Minibinder design against an Actinoplanes carboxymuconolactone decarboxylase family protein

The target is a carboxymuconolactone decarboxylase family protein from Actinoplanes. The site lies on its helices, where small and nonpolar residues sit alongside charged ones, including several arginines.

Target sequence: MATERMPNPTALIPEAAAALTAIGQAVDAVGLDDRLLALIRRRTRDGCHARDCRRARDGCHARDGCHARDGCHAREGCHARDGCHARDGSFTEEERAALALTEAVIDPGPDPVPDQVWDRAAKHFDQRELAALLLTITITNALDHISSAIRSKS

The starting binder has 67 residues, with two helices joined by a loop, and the prediction cannot place it reliably on the target.

Starting sequence: SREEQAAKLIAKIERNEAKLEEVEERRRRRGDGGGDDDDDDDIEEIEIIIDNINYLRQKLQLFLASP

Structure prediction before any mutation:
Amino acid sequence: MATERMPNPTALIPEAAAALTAIGQAVDAVGLDDRLLALIRRRTRDGCHARDCRRARDGCHARDGCHARDGCHAREGCHARDGCHARDGSFTEEERAALALTEAVIDPGPDPVPDQVWDRAAKHFDQRELAALLLTITITNALDHISSAIRSKS
Amino acid sequence: SREEQAAKLIAKIERNEAKLEEVEERRRRRGDGGGDDDDDDDIEEIEIIIDNINYLRQKLQLFLASP
């Protein structure tokens, strides 16, 4: 089992834990659907891993990308890009719009969050809801990066 | 109150744990030869529920660590 490099920063800085708790409560009060928020958090965490895999391996596929080096897709649950987000048929359009926004936020290209992506999400979410989505995405991403940096599994 | 807030988080965790068990039992009952689509849907739902449970536990830990 990998050895943690340090305790979670929120344990060392209790004021940070309080601030993150307060942010979480404020976002919850907006009232977004719990399933939607779970999908967004999952895509954010998977996207962090998939982005690294995709950038290094371009077209990492469950079937095809295997030849490249090893067990990126097979061992870590990092699959072909199709496996990471190919299940559009099981999501509503509202969910698909939120997931597209999530991907644009966590893996910005030369045009971070294109108007097309933003406008699609804005059809389903008002500005308070869009703010809650952005906070959920970015906070989840930040906490995941902290966990990776200190080699935490929990 | 802090006690009430913690109880809400614990209740959410418990509801998600119950839902997880329901989905896992559904997969066990399907056993041999459920359609690939049905099993894939259940696997994805399980992963979403587990992620949500872990998130809620993380929130609870943050809440309890705050002054």
């Amino acid at each position: 089992m990998a050895t943690e490099r340090m305790p979670n920063p929120t344990a060392l800085i209790p004021e940070a834990a309080a601030a993150l708790t307060a942010i979480g409560q404020a976002v919850d009060a907006v009232g977004l659907d719990d399933r939607l928020l779970a999908l967004i958090r999952r895509r954010t965490r998977d996207g962090c891993h998939a982005r690294d895999c995709r950038r290094a391996r371009d077209g990492c596929h469950a079937r095809d990308g295997c030849h490249a080096r090893d067990g990126c897709h097979a061992r870590e649950g990092c699959h072909a890009r199709d496996g990471c987000h190919a299940r559009d048929g099981s999501f509503t359009e509202e969910e698909r719009a939120a997931l597209a926004l999530t991907e644009a936020v966590i893996d910005p290209g030369p045009d971070p969050v294109p108007d097309q992506v933003w406008d699609r999400a804005a059809k389903h979410f008002d500005q308070r809801e869009l703010a809650a989505l952005l906070l959920t995405i970015t906070i989840t991403n930040a906490l995941d990066h902290i966990s990776s940096a200190i080699r935490s599994k929990s | 109150s802090r006690e009430e807030q913690a109880a809400k988080l614990i209740a959410k965790i418990e509801r998600n744990e119950a839902k997880l068990e329901e989905v896992e039992e559904r997969r066990r009952r399907r056993g041999d030869g459920g359609g690939d689509d049905d099993d894939d849907d259940d696997i994805e739902e399980i992963e979403i529920i587990i992620d949500n449970i872990n998130y809620l536990r993380q929130k609870l830990q943050l809440f309890l660590a705050s002054p």

All structures and effects described here are computed predictions, and none comes from a binding measurement. Mutations always refer to the binder, and each step is made on the best design so far and compared with it.

Step 1. F63M leaves predicted binding essentially unchanged. A flexible methionine replaces an aromatic ring in the binder's second helix, but neither version docks convincingly. F63 stays.

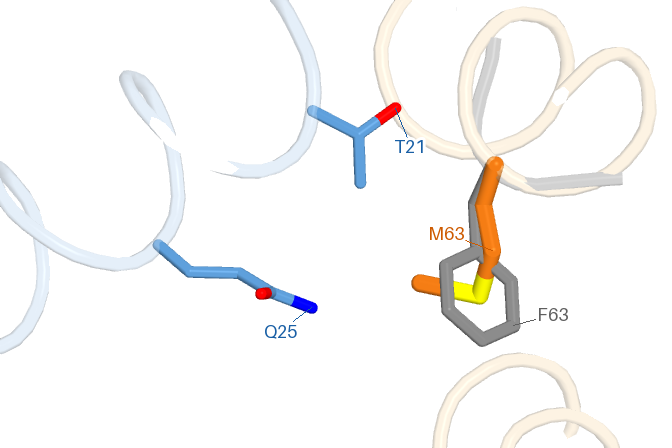
F63M near target T21 and Q25, with the old side chain in gray, the new one in orange and target residues in blue. The close-ups each come from a single predicted structure, whose polar contacts are dashed; only those that persist from model to model count as bonds in the text.

Step 2. With D40E, Y55A and L62Q, the predicted effect is negative. The second helix loses an aromatic ring and a leucine, which may cost useful nonpolar surface, but there is no dependable pose to check this against. All three are dropped.

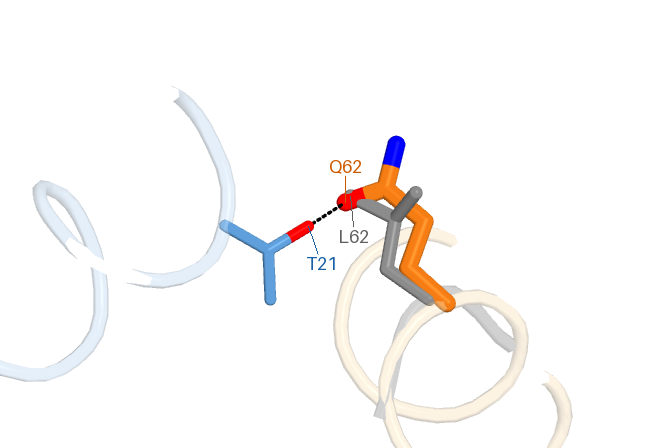
L62Q near target T21, with the old binder overlaid on the new pose.

Step 3. D40Q, D51W and K59N give a poorer predicted binder. Three charges leave the second helix and a bulky indole arrives. Placement remains uncertain, so no lost contact can be identified, and the set is discarded.

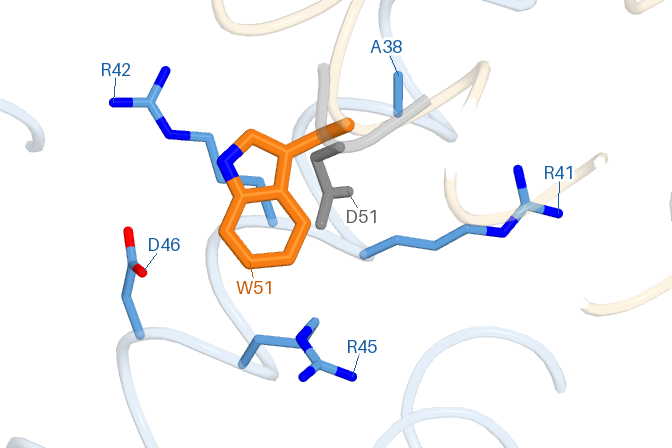
D51W with target A38, R41, R42, R45 and D46.

Step 4. For Q5H, L62I and F63L, predicted binding is about the same. The first alters a polar residue in the first helix, while the others keep the end of the second helix hydrophobic. The binder still has no settled position, and none is kept.

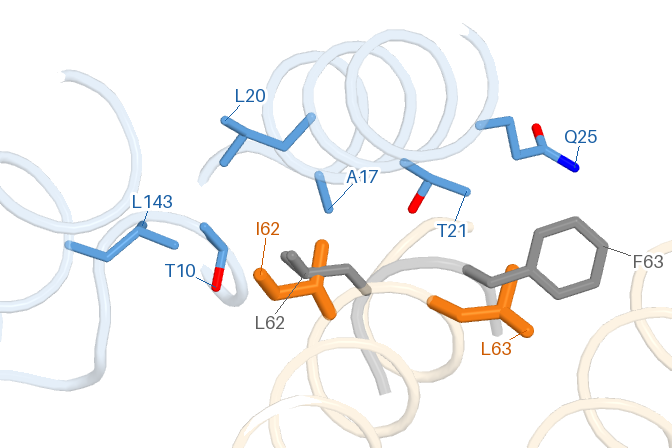
L62I and F63L with target T10, A17, L20, T21, Q25 and L143.

Step 5. E25A makes no real difference to predicted binding. Removing this negative charge from the first helix does not resolve the docking, so the glutamate remains.

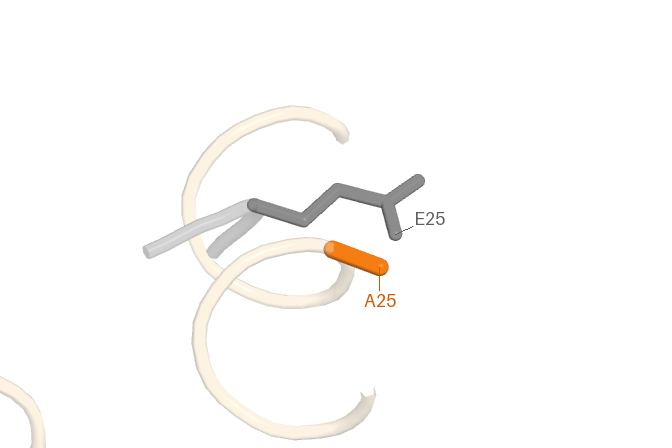
E25A, with no target residue near enough to draw.

Step 6. After E47W, predicted binding is unchanged. A large aromatic replaces an acid in the second helix without anchoring the binder, and the mutation is set aside.

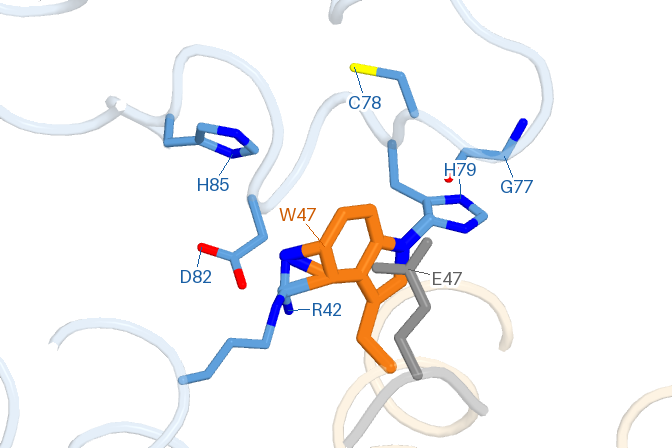
E47W with target R42, H79, D82 and H85 among its neighbors.

Step 7. D41E, E45D and I50Q have a neutral predicted effect. Two acids change length and a hydrophobic residue turns polar, all in the second helix. The pose stays unresolved, and the starting sequence stands.

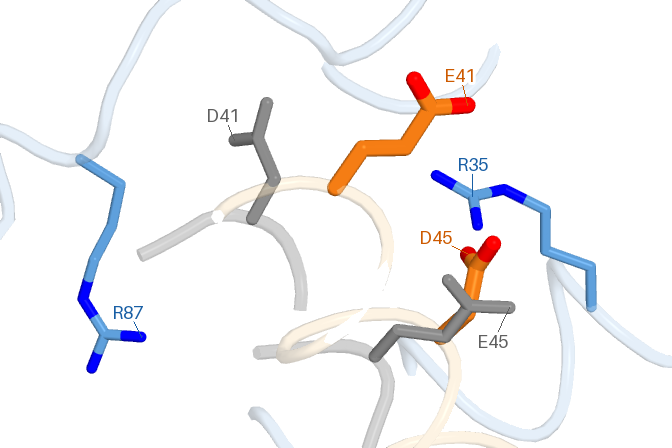
D41E and E45D with target R35 and R87.

Step 8. E44R leaves predicted binding about where it was. Reversing this charge in the second helix yields no reliable pose either, and it is not carried forward.

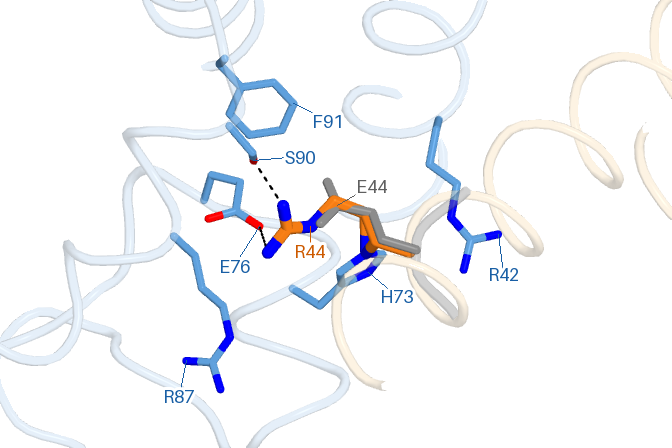
E44R with target R42, E76, R87, S90 and F91 among its neighbors.

Step 9. With E44D, N52I and Y55H, predicted binding is much stronger. A defined pose appears, in which binder I52 packs against target A38, binder H55 rests on target R41, and binder D44 grazes target S90. Isoleucine plausibly suits the small nonpolar alanine, and a histidine ring can lie along an arginine, but the three arrive together and none can be credited alone. This becomes the best design so far.

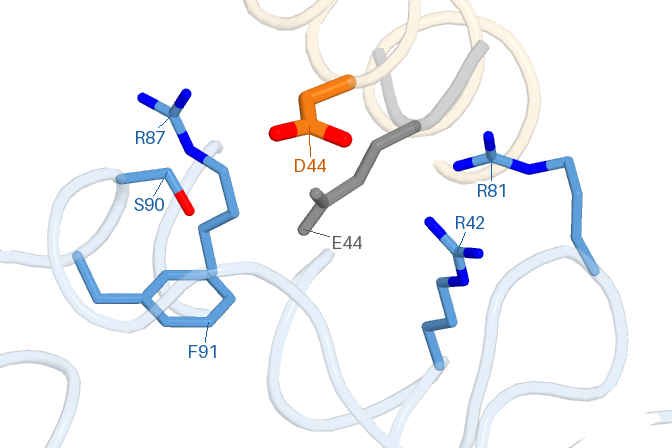
E44D with target R42, R81, R87, S90 and F91.

Step 10. D51E leaves predicted binding much the same. Binder D51 packs on target A38 and R41 and forms salt bridges with target R41 and R45. The longer glutamate extends the packing to target R42 and R45 but keeps only the R45 bridge, while binder H55 gains a hydrogen bond to target R41. The gains and the loss seem to balance, and D51 stays.

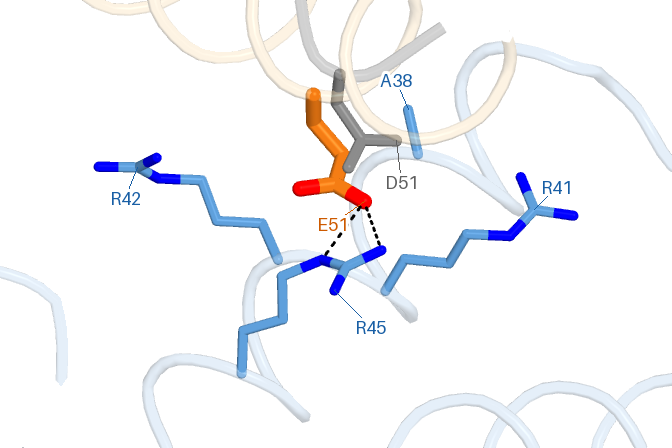
D51E with target A38, R41, R42 and R45.

Step 11. The predicted effect of L62I is positive. The leucine packs against target T10, A17 and L20, whereas the isoleucine touches only A17, so the contacts do not explain the gain. The same mutation was part of the neutral set in step 4, which suggests that it may need an established pose to help. I62 is kept.

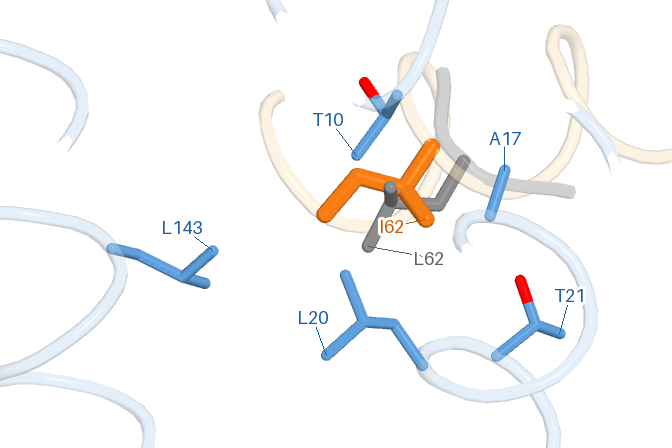
L62I with target T10, A17, L20, T21 and L143.

Step 12. K59R makes a better predicted binder. Arginine preserves the lysine's salt bridge to target D28 and adds packing on target G24, and binder I62 now reaches target L20. Glycine leaves the helix surface open, which probably lets the broad guanidinium group lie close while pairing with the acid. R59 joins the best design so far.

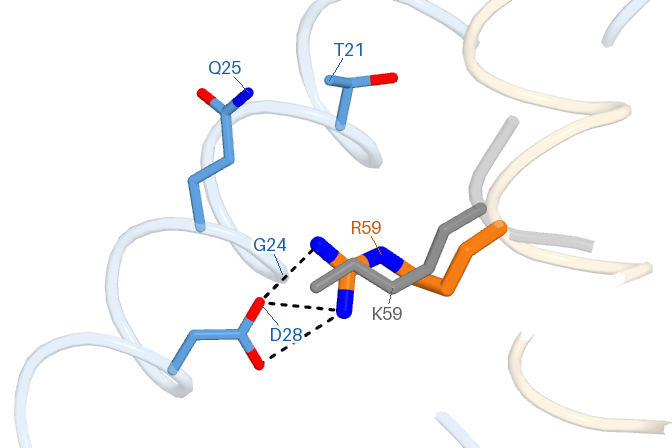
K59R with target T21, G24, Q25 and D28.

Step 13. With E45P, I52D and R59A, predicted binding is far weaker. Binder A59 loses both the salt bridge to target D28 and the packing on G24. Where binder I52 only brushed target D34, A38 and R41, D52 packs on A38 and pairs with R41. Binder position 45 has no lasting contact either way, but proline may distort its helix.

The pose moves, and binder I48 loses target R35. Binder D51 gives up packing on target A38 and R41 while gaining a bridge to R42, and binder H55 gains a hydrogen bond to target R41. The new polar contacts evidently fail to compensate, though the blame cannot be divided among the mutations. All are discarded.

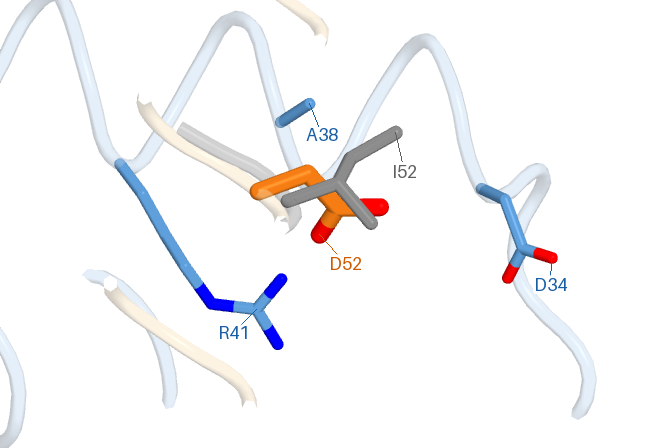
I52D with target D34, A38 and R41.

Step 14. D32L has no appreciable predicted effect. Neither side chain at this loop position holds a contact with the target, and binder Q58 loses its packing on target L143 at no apparent cost. D32 stays.

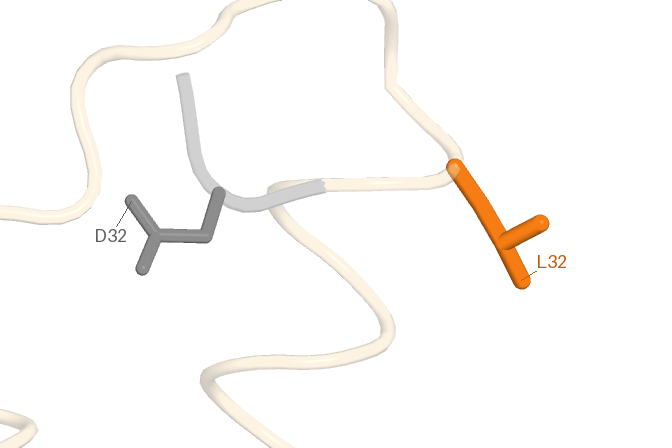
D32L, with the old binder overlaid on the new pose and no target residue near enough to draw.

Step 15. For R27F, D41K and I43E, predicted binding is unchanged. Binder position 27 stays out of contact, and binder position 41 loses a faint touch on target S90. The packing of binder I43 on target L39, R42 and F91 disappears, as does that of binder Q58 on target L143. These contacts appear dispensable, but the set offers no gain and is dropped.

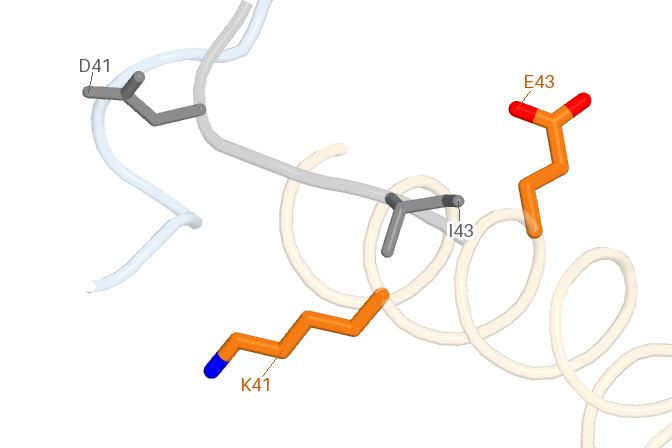
I43E and D41K, with the old binder overlaid on the new pose and no target residue near enough to draw.

Step 16. R27N, D40T and I43L also leave predicted binding level. Binder positions 27 and 40 remain off the interface. Even the similar leucine fails to keep binder I43's packing, and binder Q58 again leaves target L143, supporting the inference that neither contact contributes much. None is retained.

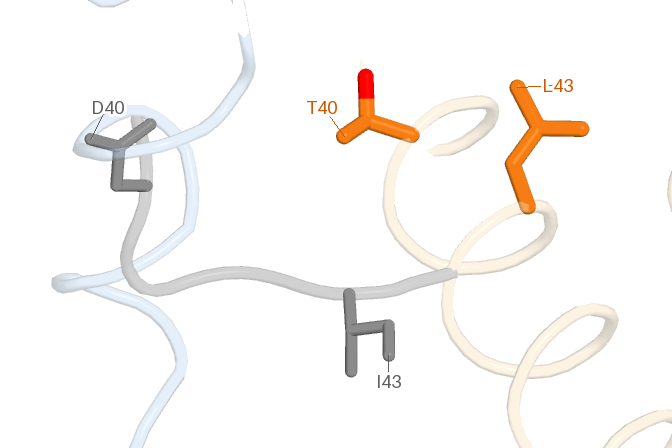
I43L and D40T, with the old binder overlaid on the new pose and no target residue near enough to draw.

Step 17. D44H, H55Q and S66M produce a much poorer predicted binder. Binder H44 packs on target R87, which the aspartate only skimmed. Binder Q55 trades the ring's packing on target R41 for hydrogen bonds to R41 and the D34 backbone, plus packing on A38. Binder M66 lies on target Q25, away from the serine's place on A17 and A18.

In the shifted pose, binder K12 pairs with target D34 and binder E45 with target R35. However, binder Q5 loses its hydrogen bond to target Q25, and binder D51 its packing on target A38 and R41. Losing the ring or crowding the alanines could each displace the binder, but neither is tested alone. The set is dropped.

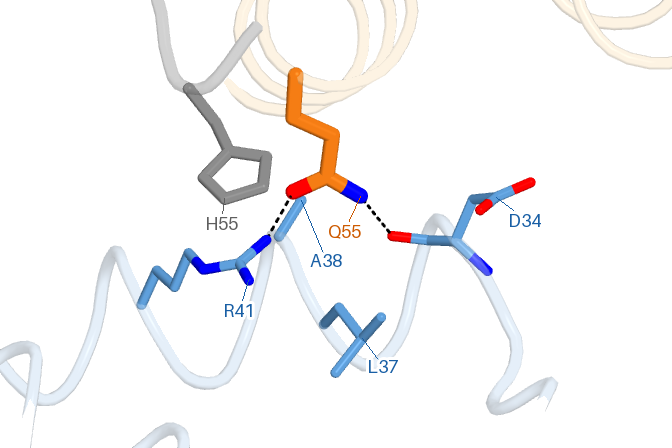
H55Q with target D34, L37, A38 and R41.

Step 18. With D37K, D41A and D44G, predicted binding is improved. Binder position 37 makes no steady contact before or after, binder A41 loses the slight touch on target S90, and binder G44 grazes target R87 as the aspartate did. The pose shifts, but these contacts do not explain the gain. Thinning the cluster of acids near the start of the second helix may ease repulsion within the binder. All three are kept.

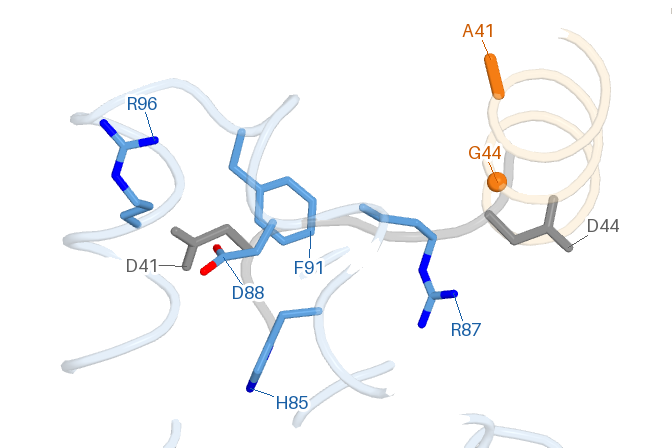
D44G and D41A with target H85, R87, D88, F91 and R96.

The design from step 18 is the best overall, a far better predicted binder than the start, with a confidently modelled interface. It carries D37K, D41A, E44G, N52I, Y55H, K59R and L62I.

Final sequence: SREEQAAKLIAKIERNEAKLEEVEERRRRRGDGGGDKDDDADIGEIEIIIDIINHLRQRLQIFLASP

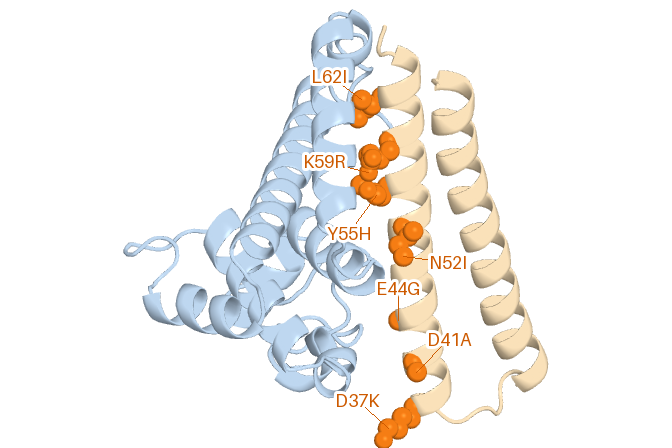
The final complex, with the target in pale blue, the binder in pale orange and side chains that differ from the start as orange spheres.

Against this target, the predictions favor a helix with acids facing the arginines at one end of the site and a base facing the aspartate farther along. Binder E47 forms salt bridges with target R42 and R87. Binder D51 pairs with target R41 and packs on A38 and R42, and glutamate does about as well at position 51. Binder I48 supplies nonpolar packing on target R35 and L39, while the ring of binder H55 rests on target R41.

At binder position 59, arginine is favored over lysine, covering target G24 and pairing with D28. At binder position 62, isoleucine is favored over leucine, against target A17 and L20. These two preferences have the clearest support, since each comes from a single mutation. The small binder S66 fits against target A17 and A18, binder P67 packs on target P14, and binder Q5 hydrogen-bonds to target Q25.

The predictions disfavor the combination that puts proline in the second helix, an acid at 52 and alanine at 59, and the one that enlarges 44 and 66 while removing the ring at 55. Both add salt bridges, yet both shift the pose and pull binder D51 off its packing on target A38 and R41. Keeping that central fit appears to matter more than collecting new contacts.